# Antibody Fv mutations at the interface with UPF0235 protein ENG29_02130

The target was the bacterial UPF0235 protein ENG29_02130.

Target sequence: MAEVNVRVYPGSAIGSIKEATDTIIRIAIKEQAREGKANRALISFLSKALSIPKSRITIVRGNKSRDKVIRIEALRIEEIINRLNKKMKP

Starting Fv, numbered sequentially along each chain: VH: QVQLKESGPGLVAPSQSLSITCTVSGFSLSSLIANWVRQPPEKGLEWLGMISLLGRTKYNSALKSRLSITKDNSKSQVFLKMNSLQTDDTARYYCAMNTLSPYFDYWGQGTLVTVSA VL: NIMMTQSPSSLAVSAGEKVTMSCKSSQSLSIFSPDDNGLAWYQQKPGQSPKLLIYWASTRASGVPDRFTGSGSGTDFTLTINSVQTEDLAVYYCHQYKGTHTFGGGTKLEIK

Structure prediction before any mutation:
Amino acid sequence: MAEVNVRVYPGSAIGSIKEATDTIIRIAIKEQAREGKANRALISFLSKALSIPKSRITIVRGNKSRDKVIRIEALRIEEIINRLNKKMKP
Amino acid sequence: QVQLKESGPGLVAPSQSLSITCTVSGFSLSSLIANWVRQPPEKGLEWLGMISLLGRTKYNSALKSRLSITKDNSKSQVFLKMNSLQTDDTARYYCAMNTLSPYFDYWGQGTLVTVSA
Amino acid sequence: NIMMTQSPSSLAVSAGEKVTMSCKSSQSLSIFSPDDNGLAWYQQKPGQSPKLLIYWASTRASGVPDRFTGSGSGTDFTLTINSVQTEDLAVYYCHQYKGTHTFGGGTKLEIK
């Protein structure tokens, strides 16, 4: 189980991973900054990018903030970063 | 809550090395990004470097050749080593941590290191 | 490296007065949007460690009184204390965290 720091950019033109390091992960999502909608979109984005079920992804801090701590079950931080970097545009 | 305490040698002779330990309590070090910051007497703050969650380091480019930052998550300790000290390295040395984003929300009390012949 | 310049270097005001201090960066601190500026403000009282006041240019840290207001974007940032209290005697530092970390030289606030 790993916890990672994610800064979210809601209301972006394109959903994308802007940065993925062990200091910060930066994710743009298309959905607007309405608490439930942006959060569900973020979880869906991460589920697809990491190829894991949504049930393994939990926002543990920052539900009302762009700065979030995300718990990801059964992946180590190194594997999370590796998978996210593979989904980033080369 | 989160408490940080630096422990260092106090007095160091020129050309010698400095070793400082930052001990973390009230939070898991494995979830913190650790930074070292120094402040010479009556002067401002200077960032020295950091160690990430996976143990990757970044250093102030002006000081990089003299700095080494390591940590031991099991002991809740972060270590700063600085080589080839000179009198202008006299400063209070702080550890500083962030939990969410790169701003420093936790600071230790700092430890004074004096470099004198 | 991103250079940070604070002004004035010091100032003295009476309790209850409004104080404004400036922080300027050599490059824009905007990261991915105009309101996403990697800038923080710290208060350092005599004999104490720095304390976080403001992050992301304008967000107050927990427990910071609302008389402290951060504003600005791009390269120009301002810390305002709307009604200075005697306990606000300190040096105030800005800090950029867009590219590694750089602090400004500080603004010393004295209370007459």
């Amino acid at each position: 189980m790993a916890e990672v720091n994610v800064r979210v950019y809601p209301g972006s033109a394109i959903g994308s991973i802007k940065e993925a390091t062990d200091t910060i992960i930066r994710i743009a999502i298309k959905e607007q900054a309405r608490e439930g909608k942006a959060n569900r979109a973020l979880i869906s984005f991460l589920s697809k990018a990491l190829s894991i079920p949504k049930s393994r992804i939990t926002i543990v801090r920052g539900n009302k903030s762009r700065d979030k701590v995300i718990r990801i079950e059964a992946l180590r931080i190194e594997e999370i970063i590796n998978r996210l970097n593979k989904k980033m545009k080369p | 809550q989160v408490q940080l305490k630096e422990s260092g040698p106090g007095l160091v002779a020129p050309s010698q090395s400095l070793s400082i330990t930052c001990t973390v309590s009230g939070f898991s070090l494995s979830s913190l990004i650790a930074n070292w910051v120094r402040q010479p007497p009556e002067k401002g703050l200077e960032w020295l470097g950091m160690i990430s969650l996976l143990g990757r380091t970044k250093y102030n480019s002006a000081l990089k050749s003299r700095l080494s930052i390591t940590k031991d998550n099991s002991k809740s300790q972060v270590f700063l080593k600085m080589n080839s000290l000179q009198t202008d390295d006299t400063a209070r040395y702080y550890c500083a941590m962030n939990t969410l984003s790169p701003y420093f929300d936790y600071w230790g009390q700092g430890t004074l290191v004096t470099v004198s012949a | 490296n991103i250079m940070m310049t604070q002004s004035p270097s010091s100032l003295a005001v009476s309790a209850g007065e409004k104080v404004t201090m400036s922080c300027k960066s050599s490059q824009s601190l905007s990261i991915f949007s105009p309101d996403d500026n990697g800038l923080a403000w710290y208060q350092q009282k005599p004999g104490q460690s720095p304390k976080l006041l403001i992050y992301w240019a304008s967000t107050r840290a927990s427990g910071v009184p609302d008389r402290f207001t951060g504003s600005g974007s791009g390269t120009d940032f301002t810390l305002t204390i709307n009604s200075v209290q005697t306990e606000d005697l300190a040096v105030y530092y800005c800090h950029q965290y867009k590219g590694t970390h750089t602090f400004g030289g500080g603004t010393k606030l004295e209370i007459k």

All structures and binding outcomes described here were computational predictions, not measurements.

## CDR-L1

The first step was light-chain F32P, which replaced a phenylalanine lying against target Tyr9, Lys18 and Arg26. Predicted affinity rose, and the variant became the baseline. Proline only grazed Arg26, while light-chain Ile31 and Trp56 stopped packing against target Arg26 and Asp67, respectively. Heavy-chain Thr99 gained a hydrogen bond to target Asn5, and heavy-chain Leu100 met target Thr23. A smaller, stiffer residue may have let CDR-H3 settle more favorably.

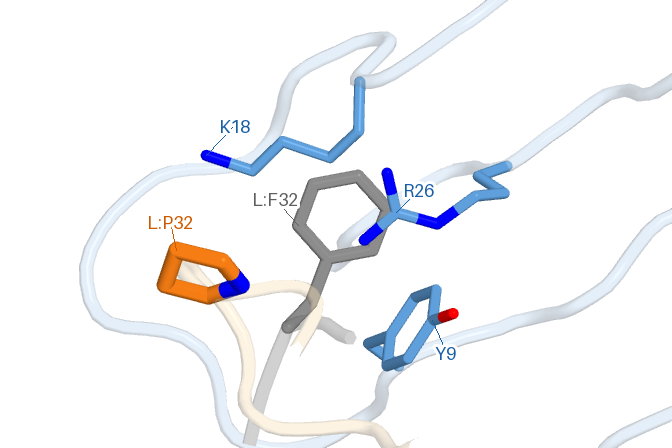
Light-chain F32P with target Tyr9, Lys18 and Arg26, showing the old side chain in gray, the new one in orange and target residues in blue. Throughout, dashed lines are the polar contacts of just the one model drawn; some don't hold up in repeat predictions, and the text doesn't count them.

Light-chain D36G removed an aspartate that formed a salt bridge with target Arg7 and both hydrogen-bonded to and rested against target Tyr9. The predicted effect was strongly negative, so Asp36 stayed. No reliable binding arrangement emerged, probably because glycine offered neither residue a side-chain partner and may also have loosened the loop.

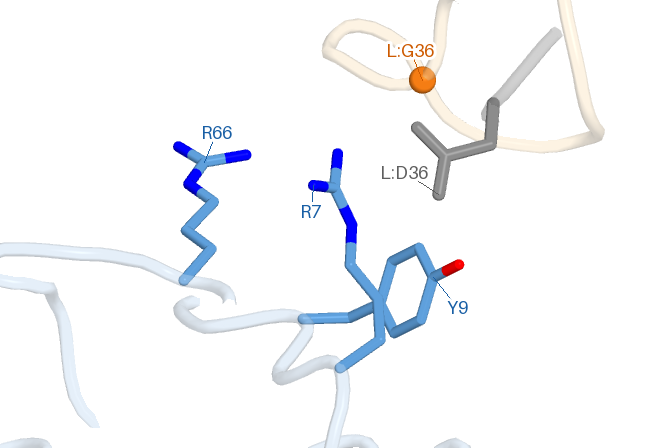
Light-chain D36G with target Arg7, Tyr9 and Arg66.

## CDR-H2 and CDR-L2

Heavy-chain L53N changed a leucine that leaned on Ile77, in a target helix. Predicted affinity fell sharply, and the mutation was dropped. The variant could not be placed on the target with confidence. Although similar in size to leucine, polar asparagine was presumably a poor partner for the isoleucine's hydrocarbon surface.

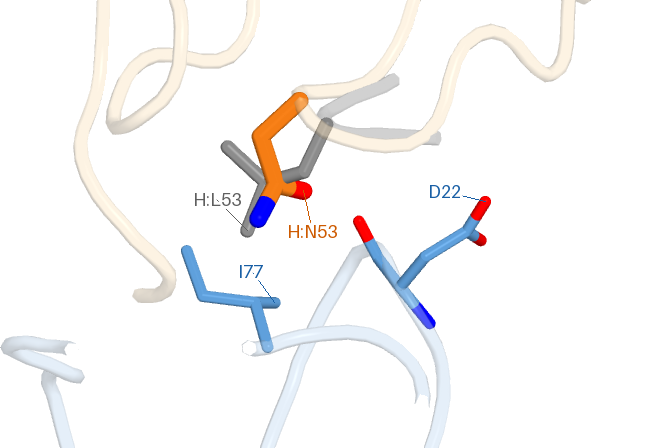
Heavy-chain L53N laid onto the earlier design's pose, with target Asp22 and Ile77.

Heavy-chain R56E reversed the charge of an arginine that only brushed target Asp22. Predicted affinity was essentially unchanged, and the baseline stood. Glutamate brought a like charge near Asp22, heavy-chain Ser101 gained a backbone-to-backbone hydrogen bond with target Thr23, and heavy-chain Thr99 lost its bond to target Asn5. Any repulsion was apparently weak or offset.

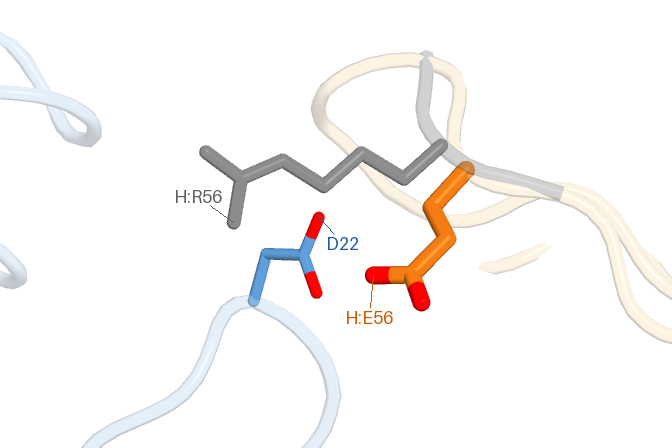
Heavy-chain R56E with target Asp22.

Heavy-chain Ser52 sat against target Asp22 and hydrogen-bonded to it, and the next step mutated it to aspartate (S52D). This was predicted to impair binding severely and was not kept. The modelled complex became uncertain. A larger side chain probably fitted poorly at such close range, and its carboxylate would have faced another negative charge in place of donating a hydrogen bond.

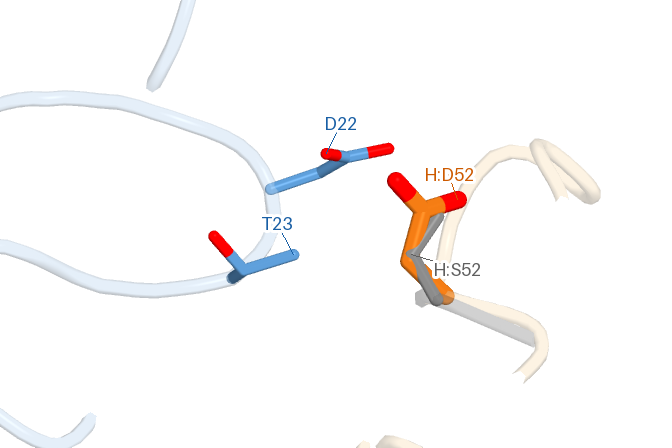
Heavy-chain S52D laid onto the earlier design's pose, with target Asp22 and Thr23.

Light-chain W56Q replaced the CDR-L2 tryptophan that lay against target Arg7 and Ile24. The predicted effect was markedly negative, and tryptophan was retained. No dependable orientation was found for the variant. Glutamine likely could not replace the broad aromatic face, which suited both an arginine and an aliphatic neighbor.

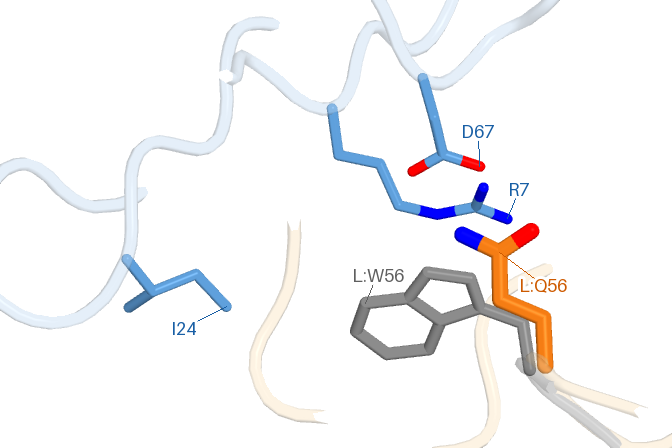
Light-chain W56Q laid onto the earlier design's pose, with target Arg7, Ile24 and Asp67.

Heavy-chain R56P put proline in place of the arginine that skimmed target Asp22. The predicted effect was neutral, leaving the baseline as it was. Proline touched Asp22 just as lightly, and heavy-chain Leu100 added a contact with target Ile24. Together with R56E, this suggested that neither charge nor length mattered much here.

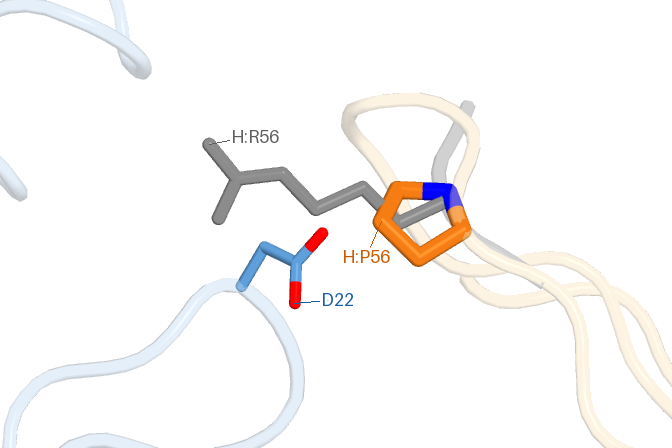
Heavy-chain R56P with target Asp22.

## CDR-H3 and CDR-L1

Heavy-chain S101N enlarged a CDR-H3 serine that made marginal contact with target Asn5. Predicted affinity held level, and serine remained. Asparagine reached target Asn5 and Thr23 only faintly, so its amide apparently found no firm partner.

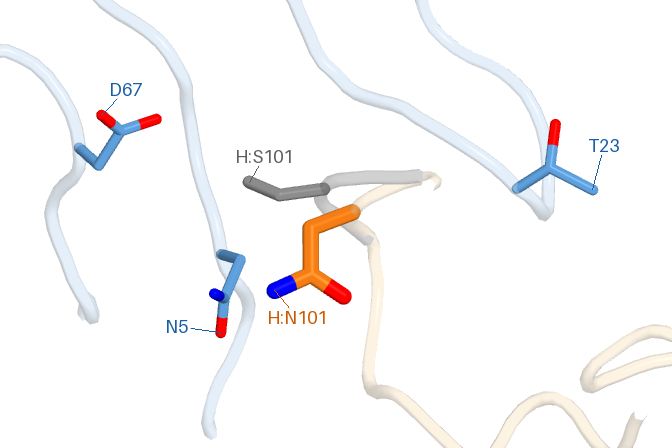
Heavy-chain S101N with target Asn5, Thr23 and Asp67.

Light-chain S33D added a negative charge to CDR-L1, where serine had just reached target Lys18 and Arg26. The mutation was predicted neither to improve nor to impair binding, and was not adopted. Aspartate did lie against Lys18 and form a salt bridge with it. If exposed, that ion pair may have only repaid the cost of displacing water from both charges.

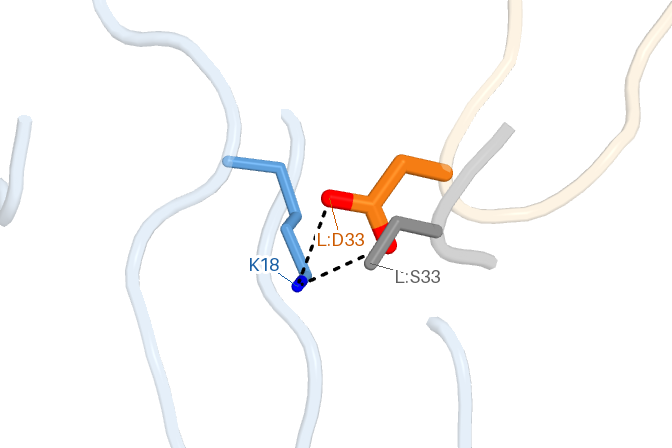
Light-chain S33D with target Lys18.

Heavy-chain T99L exchanged a threonine hydrogen-bonded to target Asn5 for leucine. The predicted effect was positive, and this variant, which also carried light-chain F32P, became the new baseline. Leu99 rested on Val69, in a target strand, and neighboring heavy-chain Leu100 gained contact with target Ile24. The hydrophobic contact with Val69 seemed to be worth more than the polar bond it replaced.

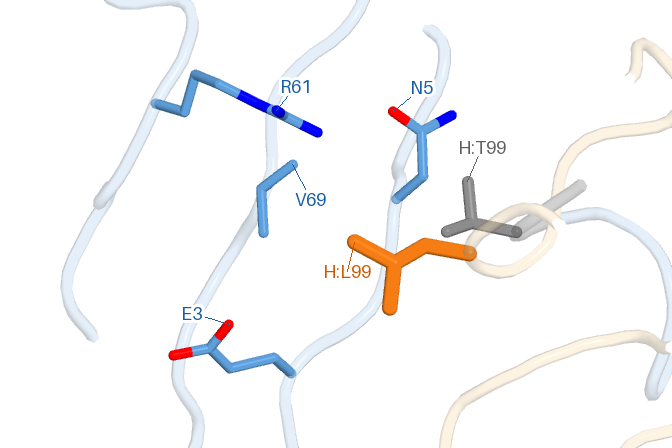
Heavy-chain T99L with target Glu3, Asn5, Arg61 and Val69.

Heavy-chain L99E then substituted glutamate for the leucine contacting target Val69. Predicted affinity fell, so leucine was kept. Glutamate formed a salt bridge with target Arg61 but gave up the packing against Val69. The ion pair apparently did not compensate for the lost nonpolar contact.

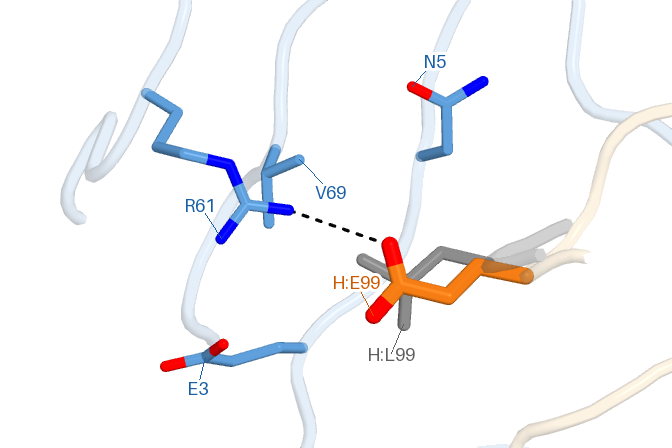
Heavy-chain L99E with target Glu3, Asn5, Arg61 and Val69.

Heavy-chain L99A shortened the same Val69-facing leucine to a methyl group. It was predicted to impair binding, and the baseline was unchanged. Alanine merely grazed target Asn5, and heavy-chain Leu100 lost its contact with target Ile24. Taken together, the variants implied that position 99 needed a side chain both nonpolar and long enough to reach Val69.

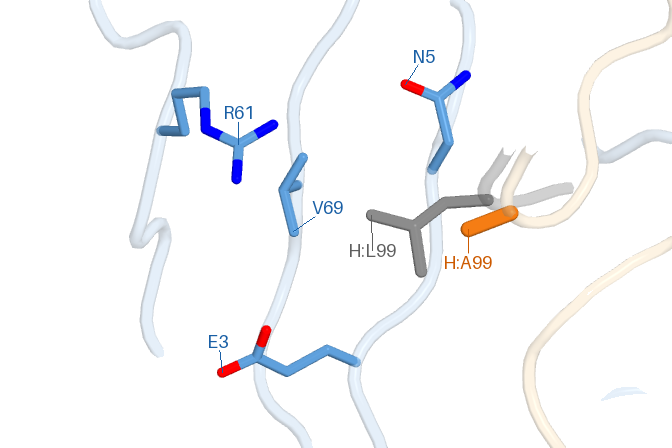
Heavy-chain L99A with target Glu3, Asn5, Arg61 and Val69.

Heavy-chain D105G removed a CDR-H3 aspartate that had no persistent contact with the target. The predicted effect was negligible, and the mutation was set aside. Glycine was likewise out of contact, consistent with a minor role for this position. Heavy-chain Ser101 gained a backbone-to-backbone hydrogen bond with target Thr23, without evident benefit.

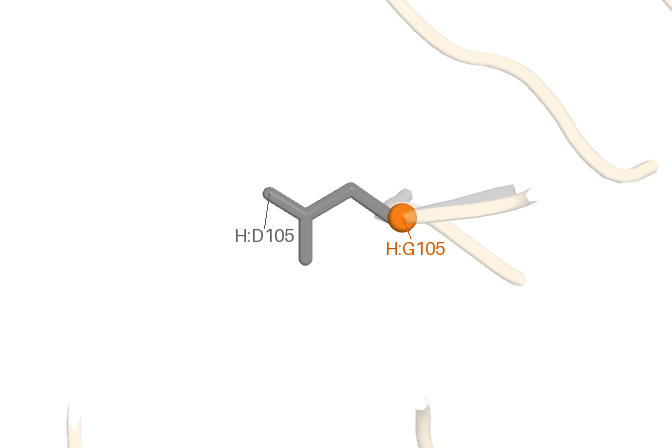
Heavy-chain D105G, with no target residue close enough to be drawn.

## Light-chain framework, CDR-H1 and CDR-L3

Light-chain Y55D mutated a framework tyrosine that lightly touched target Asp67. Predicted affinity stayed about the same, and tyrosine was retained. The new aspartate lay near the like-charged Asp67, while light-chain Thr59 hydrogen-bonded to target Arg7 and heavy-chain Ser101 made the backbone bond with target Thr23. These gains and the repulsion may have cancelled, or all may have been small.

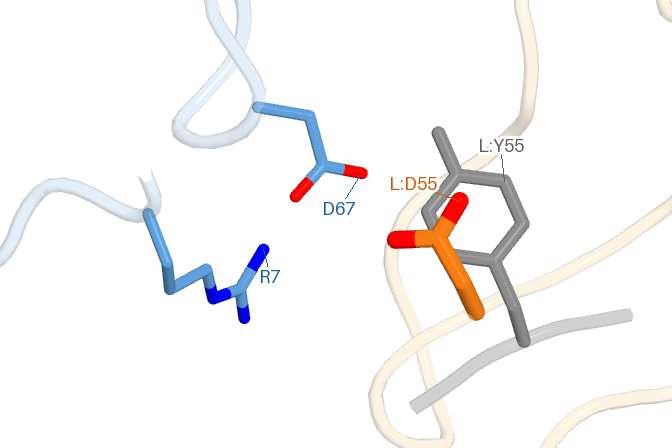
Light-chain Y55D with target Arg7 and Asp67.

Heavy-chain F27N replaced a CDR-H1 phenylalanine in glancing contact with target Glu3. Predicted binding was little affected, and the baseline was kept. Asparagine made no lasting contact, suggesting that the ring had contributed little to the interface.

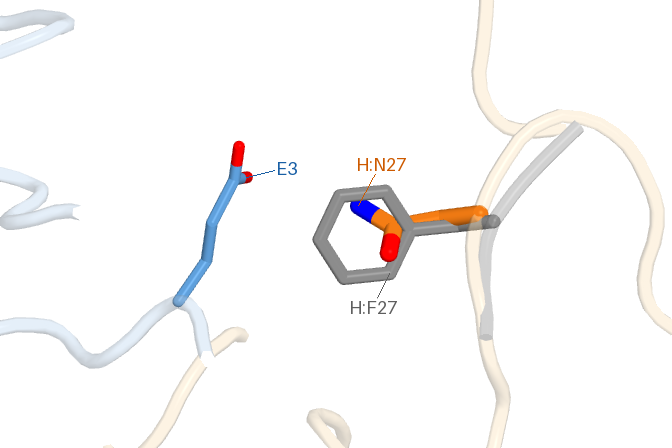
Heavy-chain F27N with target Glu3.

Light-chain T100G stripped the side chain from a CDR-L3 threonine that did not consistently touch the target. Predicted affinity neither rose nor fell appreciably, and the mutation was not carried forward. Glycine also stayed clear of the target, so this position probably lay outside the binding surface.

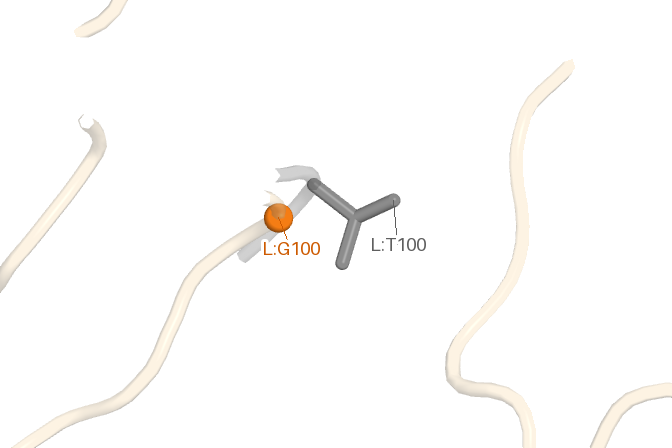
Light-chain T100G, with no target residue close enough to be drawn.

## CDR-H2 beside target Asp22

Heavy-chain S52N introduced a neutral amide in place of the serine that adjoined and hydrogen-bonded to target Asp22. The predicted effect was negative, and serine stayed. Asparagine preserved both interactions, but heavy-chain Leu100 lost contact with target Val4. The local contacts did not explain the decline, though the extra bulk may have shifted the fit. That would agree with S52D, which added charge as well as bulk and fared worse still in the predictions.

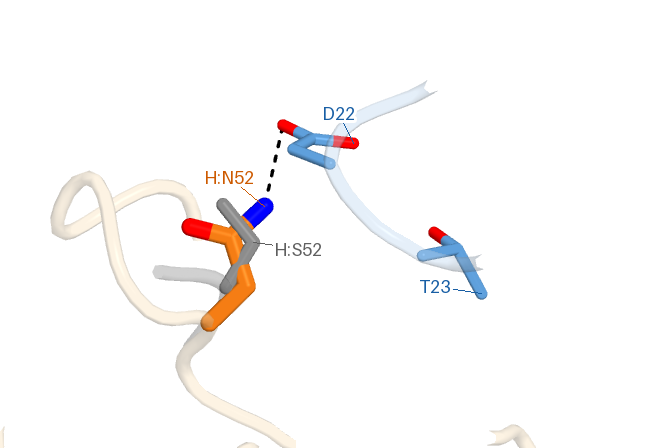
Heavy-chain S52N with target Asp22 and Thr23.

## The complete interface

The best design combined light-chain F32P with heavy-chain T99L. Its predicted binding was far better than that of the starting Fv, and its interface was modelled with moderate confidence.

Final sequences: VH: QVQLKESGPGLVAPSQSLSITCTVSGFSLSSLIANWVRQPPEKGLEWLGMISLLGRTKYNSALKSRLSITKDNSKSQVFLKMNSLQTDDTARYYCAMNLLSPYFDYWGQGTLVTVSA VL: NIMMTQSPSSLAVSAGEKVTMSCKSSQSLSIPSPDDNGLAWYQQKPGQSPKLLIYWASTRASGVPDRFTGSGSGTDFTLTINSVQTEDLAVYYCHQYKGTHTFGGGTKLEIK

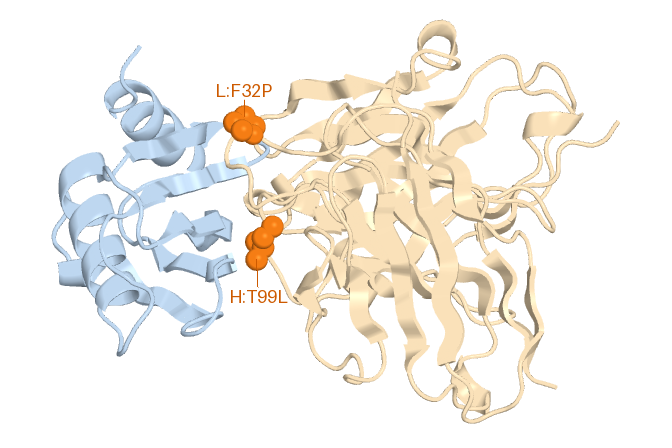
The whole final complex, with the target in pale blue, the binder in pale orange and the side chains that differ from the start as orange spheres.

The predictions favored sizeable nonpolar side chains at heavy-chain position 99, against target Val69, and position 53, against target Ile77. Heavy-chain Leu100 contacted target Val4 and the stretch from Asp22 to Ile25, with heavy-chain Ile33 against Thr23 and Leu54 against Asp22 and Glu78, although these three binder residues were never mutated. Target Asp22 was best served by a small, neutral hydrogen-bond donor, heavy-chain Ser52.

On the light chain, the predictions favored an acid at position 36 for target Arg7 and Tyr9, and a broad aromatic at position 56, where tryptophan covered target Arg7 and Ile24 and hydrogen-bonded to Asp67. Compact proline was preferred over phenylalanine at position 32.

The predictions argued against added bulk or negative charge at heavy-chain position 52, polar replacements for heavy-chain Leu53 or light-chain Trp56, loss of light-chain Asp36, and short or charged residues at heavy-chain position 99. New salt bridges to target Lys18 or Arg61 brought no predicted gain. Lightly contacting positions were mostly tolerant, including heavy-chain Arg56 when it was tested, although it formed a salt bridge with target Asp22 in the final model.